The starting design is an 89-residue minibinder that lays two helices against its target, the TnpV protein from Eubacteriales. The structures and binding effects described here all come from computer prediction, and none has been measured.

Target sequence: MTDQKLIAGIFNDFLGLYTGKIQTGIRPLIEKYKNHPMLMGLLSNLDEAAKIQAPKAMKEIYSFYKEYRGRDLEDADWKELTEKARQISAGWEENEWVRRIVLEMISLLDPDDAERRRIALEVEKEMEAAEQKMNAA

Starting binder sequence: NEEEEYKRLLKSAIRAFGIIFKKLRNGDFDDDELEEEANPFLGFLFRLIIDLTAENEEFKSAFEEFKGLDEDELERLFRRHFRPFLRSR

Predicted structure:
Amino acid sequence: MTDQKLIAGIFNDFLGLYTGKIQTGIRPLIEKYKNHPMLMGLLSNLDEAAKIQAPKAMKEIYSFYKEYRGRDLEDADWKELTEKARQISAGWEENEWVRRIVLEMISLLDPDDAERRRIALEVEKEMEAAEQKMNAA
Amino acid sequence: NEEEEYKRLLKSAIRAFGIIFKKLRNGDFDDDELEEEANPFLGFLFRLIIDLTAENEEFKSAFEEFKGLDEDELERLFRRHFRPFLRSR
């Protein structure tokens, strides 16, 4: 729930800036979302976004996210999801802006994988610190 | 690195600006809806460039990536829309 509202907010704020409906600055937006990878992805590769109907692509990508978020995704669901992501990318002629955003959506749909990587890094740092204290003692 | 990330954002914004401006000038849009979005998008790109470069001279050097396009056309565009930035303080 919170994750979906955050992503919807990022998309709405970006589209508002993109279309001129919102006149706020870019730095306040980056601060508001704390450099969230989705926002930074949307702001990256804007030269690629300029080649396509970006708002149309964003609506398609967000619909893709909504279809799968909140589901208990098993292996078959991940296979289906991966194929749909590939189809979206192909439908936009492998546009790098589209691909970046689709990949960020996939990462969001697998919070256990992202969370596992983050936790493993924190544990590794804690083990290194503990070893350093033992060796110094 | 935050500075390197902002530098990449700046470069992509400058390139996007050049692409859209070139299409507007040449009448080279495939879709009327895309053409209608071009002016607001240029405004967005202009604000992004201003925000990213206002207090960081290293980001100003990213203009060299912009030179992949016709320099005379792009220079006129920069002088017209980005003059406050080009008059660094």

The binder's first helix runs past target residues M40, L43 to D47, and A50. Its second helix covers the target's L17, Y18 and T19 and reaches the loop leading into I26 and R27. Each mutant is made from, and compared with, the template, meaning the best design so far. Substituted positions always belong to the binder.

Q: The first mutant changes D to Y at position 31, a loop residue that hydrogen bonds to target Q53. Is predicted binding stronger or weaker?

A: Much weaker, and the model cannot place the binder with confidence. A bulky aromatic ring may fit poorly where a small, charged side chain sat. The template keeps D31.

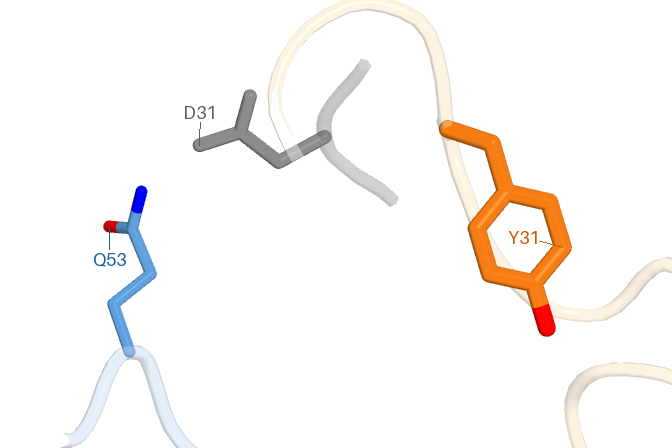
D to Y at position 31, laid onto the template's pose near target Q53, with the old side chain gray, the new one orange and target residues blue. In every panel, a dashed line is a polar contact in that particular model; the text follows the consensus of the predictions, so the two can differ.

Q: In the second helix, L34 rests against target Q53. Does L to Q at position 34 reduce predicted binding?

A: No, it increases it, and this mutant becomes the template. Q34 only grazes target K51, I52 and Q53, but binder K23 gains a hydrogen bond to the backbone of target A50, and binder E37 now meets target Y18. A polar side chain may suit this partly exposed spot and let its neighbors settle.

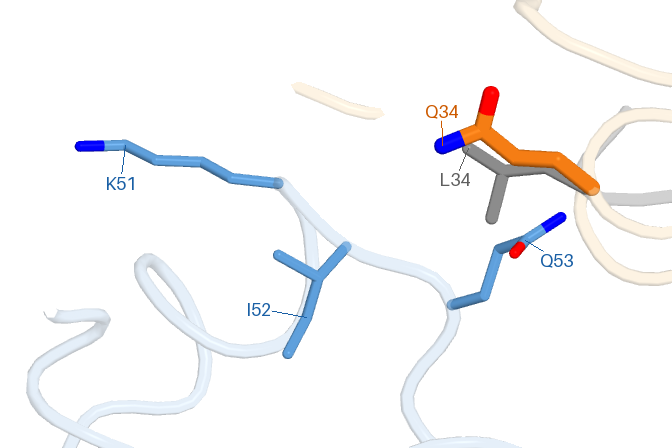
L to Q at position 34, with target K51, I52 and Q53.

Q: S12, in the first helix, lies against target N45. Is S to M at position 12 predicted to outperform the template?

A: No, it underperforms badly, leaving no reliable pose. The helix probably passes too close to the target here to admit a long side chain. S12 stays.

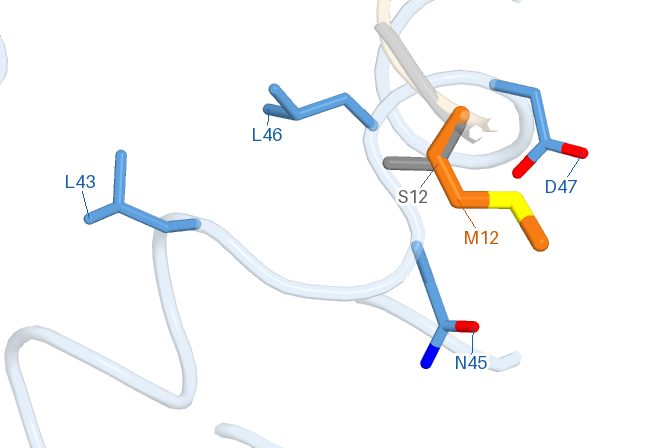
S to M at position 12, with target L43, N45, L46 and D47.

Q: This mutant pairs L to K at position 9 with E to I at position 55. L9 touches target L43 and S44, while E55 has no steady partner. Which way does predicted binding move?

A: It becomes far weaker, with no dependable pose, and the pair is dropped. Putting a charge against the nonpolar L43 is a plausible cause, though the two substitutions cannot be separated.

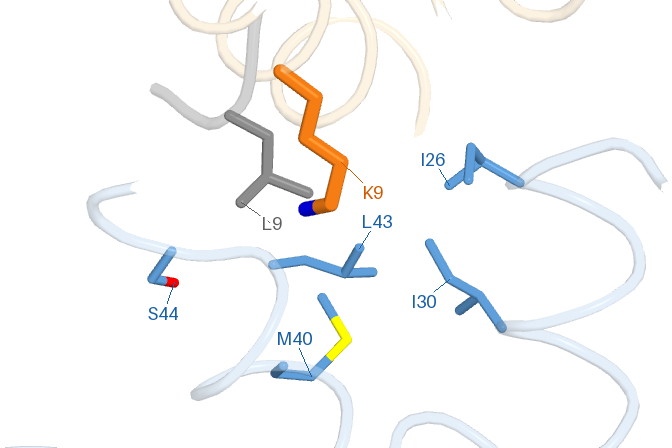
L to K at position 9, laid onto the template's pose, with target I26, I30, M40, L43 and S44.

Q: Take S to A at position 12, beside target N45, together with L to A at position 52, which just brushes target R27. Do they lower predicted binding?

A: Yes, so neither is kept. A12 still touches N45 and adds a backbone hydrogen bond with target D47, while A52 has no lasting contact. Binder Y6 loses target I30, and binder E37 loses target Y18 and P55. Trimming either side chain could have loosened the fit.

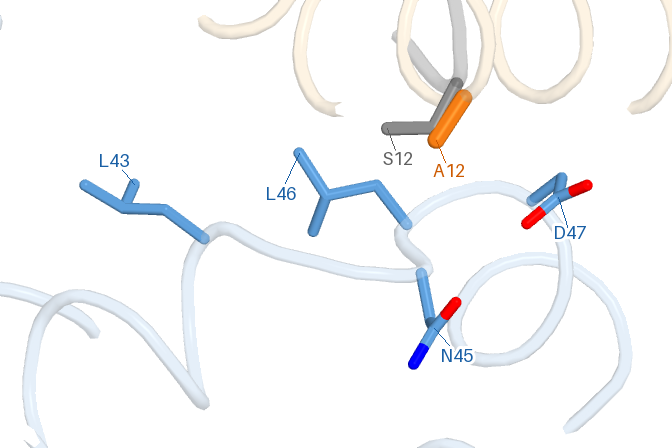
S to A at position 12, with target L43, N45, L46 and D47.

Q: E37, in the second helix, contacts target Y18 and P55. Is it correct that E to F at position 37 beats the template in predicted binding?

A: Incorrect; it is on par, and E37 stays. F37 lies against target A50, I52 and Q53, and its backbone hydrogen bonds to Y18. However, binder K23 and D31 lose their hydrogen bonds to the target, so gains and losses may cancel.

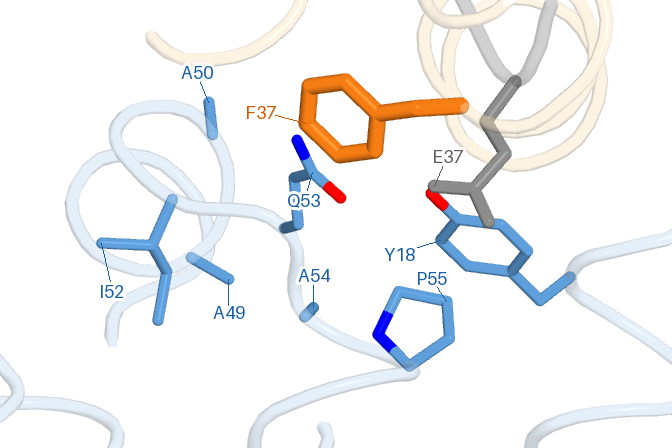
E to F at position 37, with target Y18, A50, I52, Q53 and P55.

Q: Y6 sits against target R27 and I30, and A16 against target L46 and D47. With Y to W at position 6 and A to I at position 16, is modelled binding stronger or weaker?

A: Far weaker. No trustworthy pose emerges, and the template stands. Both substitutions add bulk to the first helix's contact face, and either could push it away from the target.

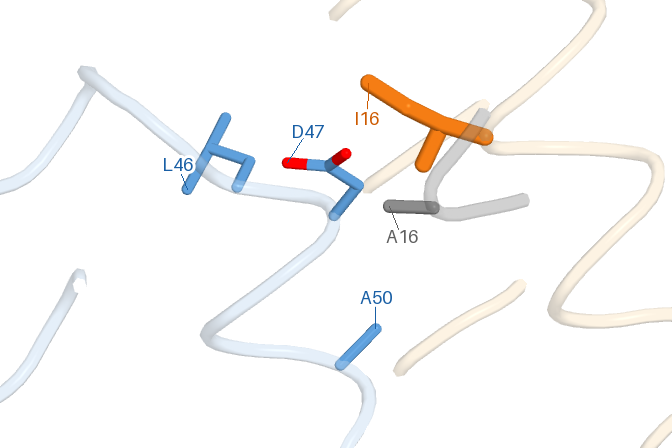
A to I at position 16, with target L46, D47 and A50.

Q: A13 is in faint contact with target L46. D51 lies along target G25 and I26 and hydrogen bonds to the backbone of I26 and R27. Do A to V at position 13 and D to I at position 51 reduce predicted binding?

A: Yes, sharply, and the pose becomes uncertain. Isoleucine's side chain cannot accept hydrogen bonds from the target's backbone, which is a likely cost, although V13 may also crowd the interface. Both are discarded.

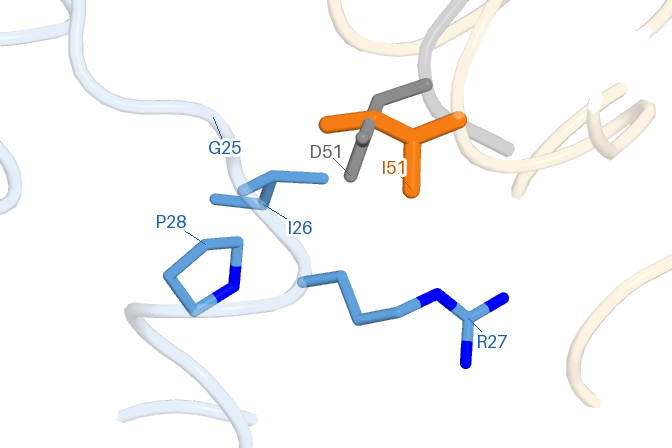
D to I at position 51, with target G25, I26, R27 and P28.

Q: Consider L to F at position 9, next to target L43 and S44, with D to E at position 51, which holds the backbone of target I26 and R27. Is this mutant expected to outperform the template?

A: Yes, by a wide margin, and it becomes the template. F9 keeps the old contacts and also reaches target I26 and M40. E51 preserves the hydrogen bonds to the target's backbone, and binder S12 gains one to the backbone of target L46. The ring seems to fill a hydrophobic patch while the longer acid holds on nearby, but this mutant alone cannot divide the credit.

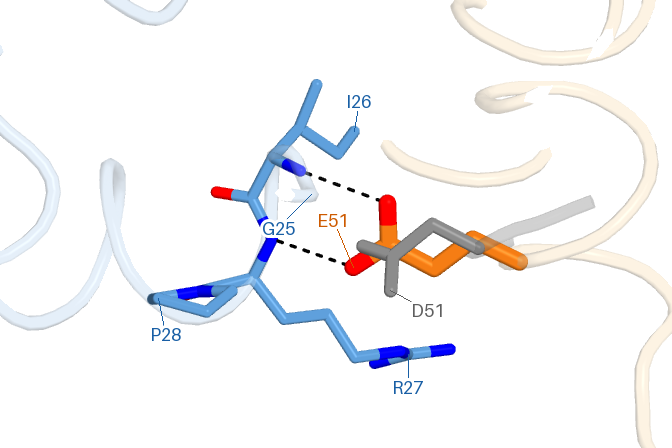
D to E at position 51, with target G25, I26, R27 and P28.

Q: K23 hydrogen bonds to the backbone of target A50, and L45 lightly touches target L46. Do K to E at position 23 and L to K at position 45 make predicted binding stronger or weaker?

A: Much weaker, with no convincing pose, so both are rejected. Glutamate cannot donate lysine's hydrogen bond, and K45 brings a charge to a nonpolar surface. Either might be responsible.

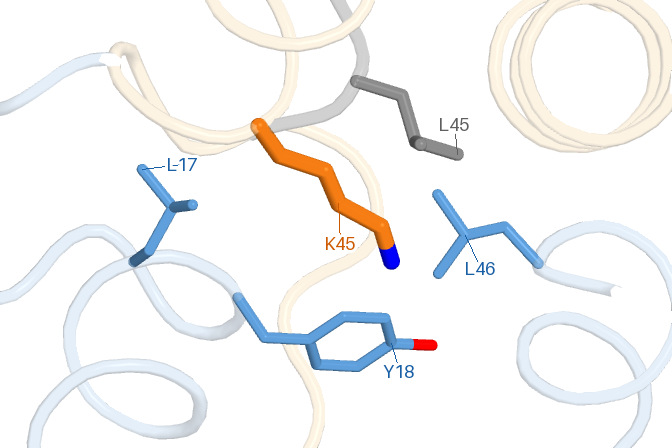
L to K at position 45, with target L17, Y18 and L46.

Q: F44, in the second helix, presses on target L17 and I26. Does F to M at position 44 cut predicted binding?

A: No, binding holds, though without a gain the template keeps F44. M44 retains L17 and trades I26 for target F14. This patch appears to accept a flexible hydrophobic side chain about as well as a ring.

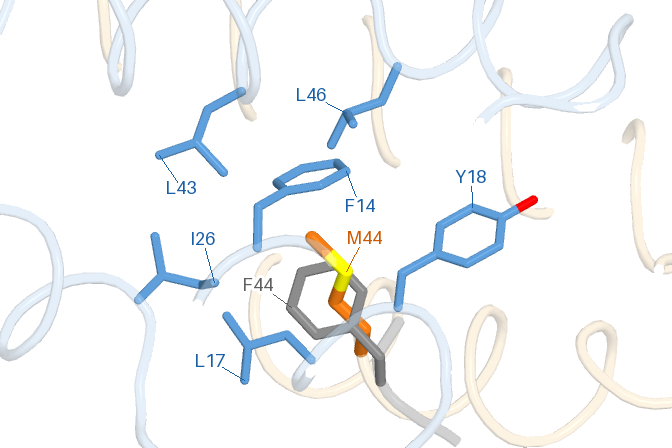
F to M at position 44, with target F14, L17, Y18, I26 and L46.

Q: E51 bonds to the backbone of target I26 and R27, while R89, at the binder's end, makes no regular contact. Is E to K at position 51 with R to S at position 89 predicted to beat the template?

A: No, it falls far short, yields no reliable pose and is dropped. Lysine cannot accept hydrogen bonds from backbone amides and may repel R27. That makes it the likelier cause, though it is not tested alone.

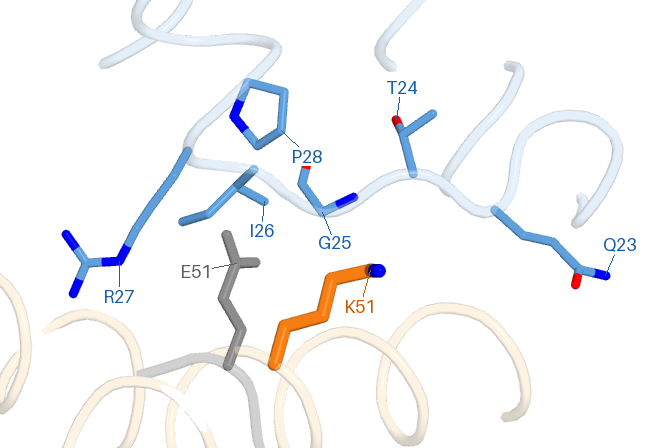
E to K at position 51, laid onto the template's pose, with target G25, I26 and R27.

Q: F41 lies against target Y18 and A50, and E51 along target G25 to R27. Is predicted binding stronger or weaker with F to M at position 41 and E to D at position 51?

A: Far weaker, and the template is unchanged. M41 keeps Y18 but loses A50. D51 still bonds to the target's backbone, yet binder F9 no longer reaches target I26. Thinner hydrophobic packing at both sites may explain the drop.

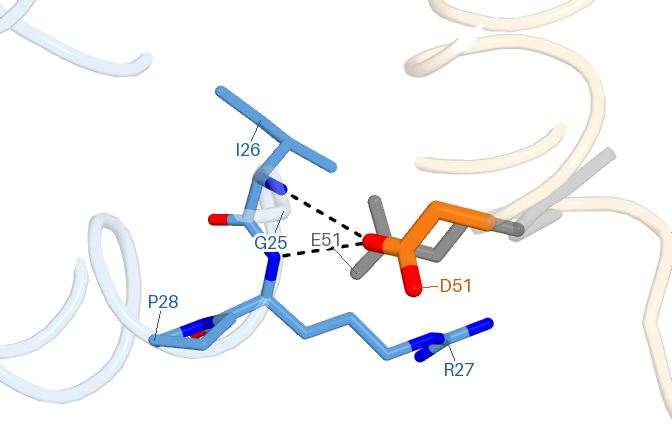
E to D at position 51, with target G25, I26, R27 and P28.

Q: A16 contacts target L46 and D47, and P40, in the second helix, contacts target T19. Do A to G at position 16 and P to S at position 40 reduce predicted binding?

A: No, they increase it, and both enter the template. G16 only skims target L46, D47 and A50, while S40 adds a hydrogen bond to the backbone of T19. Binder F41 and L45 pick up target A49 and L46, respectively. A closer fit, the new bond or both may account for the gain.

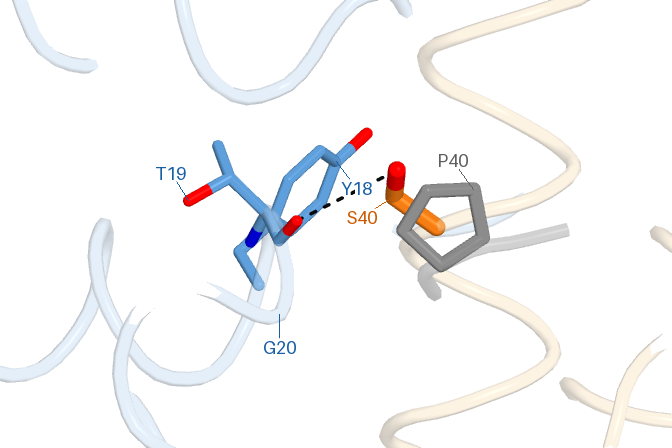
P to S at position 40, with target Y18, T19 and G20.

Q: E51 still touches target G25 and I26 and bonds to the backbone of I26 and R27. Is E to D at position 51, on its own, expected to outperform the template?

A: No, it underperforms, so E51 stays. D51 keeps the hydrogen bonds but loses G25, and binder F9 again parts from target I26. Glutamate's extra carbon probably gives better spacing in this template.

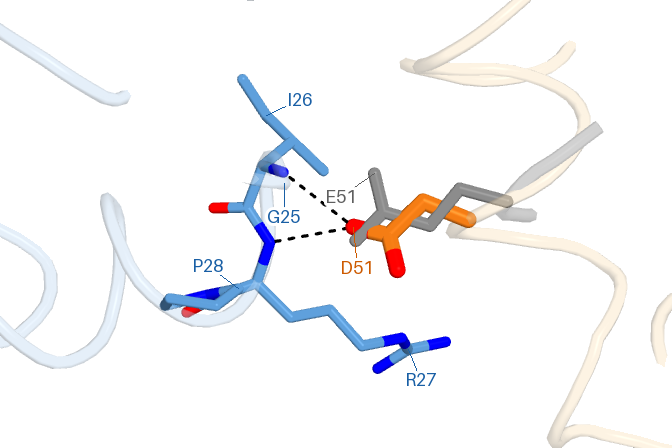
E to D at position 51, with target G25, I26, R27 and P28.

Q: S12 touches target N45 and L46 and hydrogen bonds to the backbone of L46 and D47, while L48 rests on target I26. Do S to V at position 12 and L to F at position 48 strengthen or weaken predicted binding?

A: They weaken it, and neither is kept. V12 retains the backbone bond with D47 but loses N45 and L46. F48 adds L46, while binder F9 loses I26. The missing serine hydroxyl may matter, but so may crowding by the new ring.

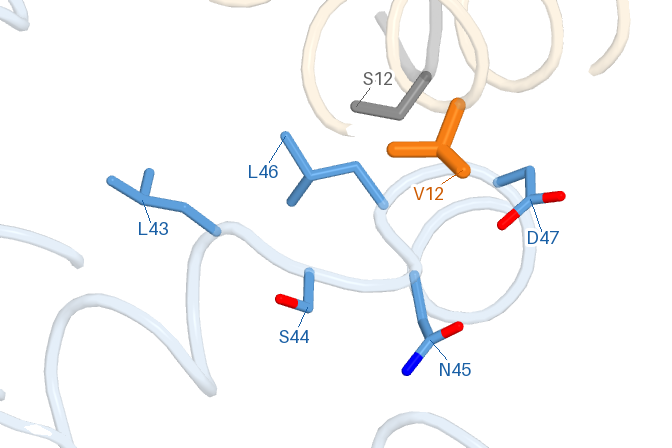
S to V at position 12, with target L43, S44, N45, L46 and D47.

The best design overall carries L to F at position 9, A to G at position 16, L to Q at position 34, P to S at position 40 and D to E at position 51. It is predicted to bind far better than the starting design, with a confidently modelled interface.

Final binder sequence: NEEEEYKRFLKSAIRGFGIIFKKLRNGDFDDDEQEEEANSFLGFLFRLIIELTAENEEFKSAFEEFKGLDEDELERLFRRHFRPFLRSR

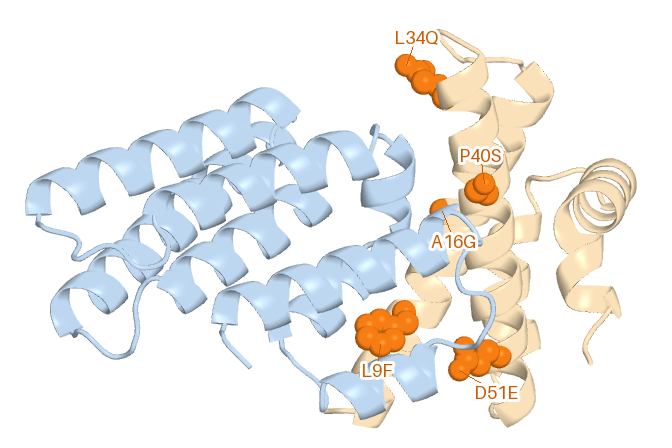
The whole final complex, with the target pale blue, the binder pale orange and the side chains that differ from the start as orange spheres.

For this target, the predictions favor a hydrophobic center with polar anchors around it. Binder F9 covers target I26, M40 and L43, while binder F41, F44, L45 and L48 cover target L17, Y18, I26, L46 and A50. Methionine also serves at position 44. Position 51 appears to need an acid, preferably glutamate, facing the backbone of target I26 and R27. Binder S12, K23 and S40 bond to the target's backbone at L46, A50 and T19, respectively, and glutamine is preferred to leucine at position 34.

The predictions also favor small residues at positions 12 and 16, and argue against methionine at 12 or tyrosine at 31. Lysine at 9, 45 or 51 and isoleucine at 16 or 51 look best avoided too, although each is seen only alongside another substitution.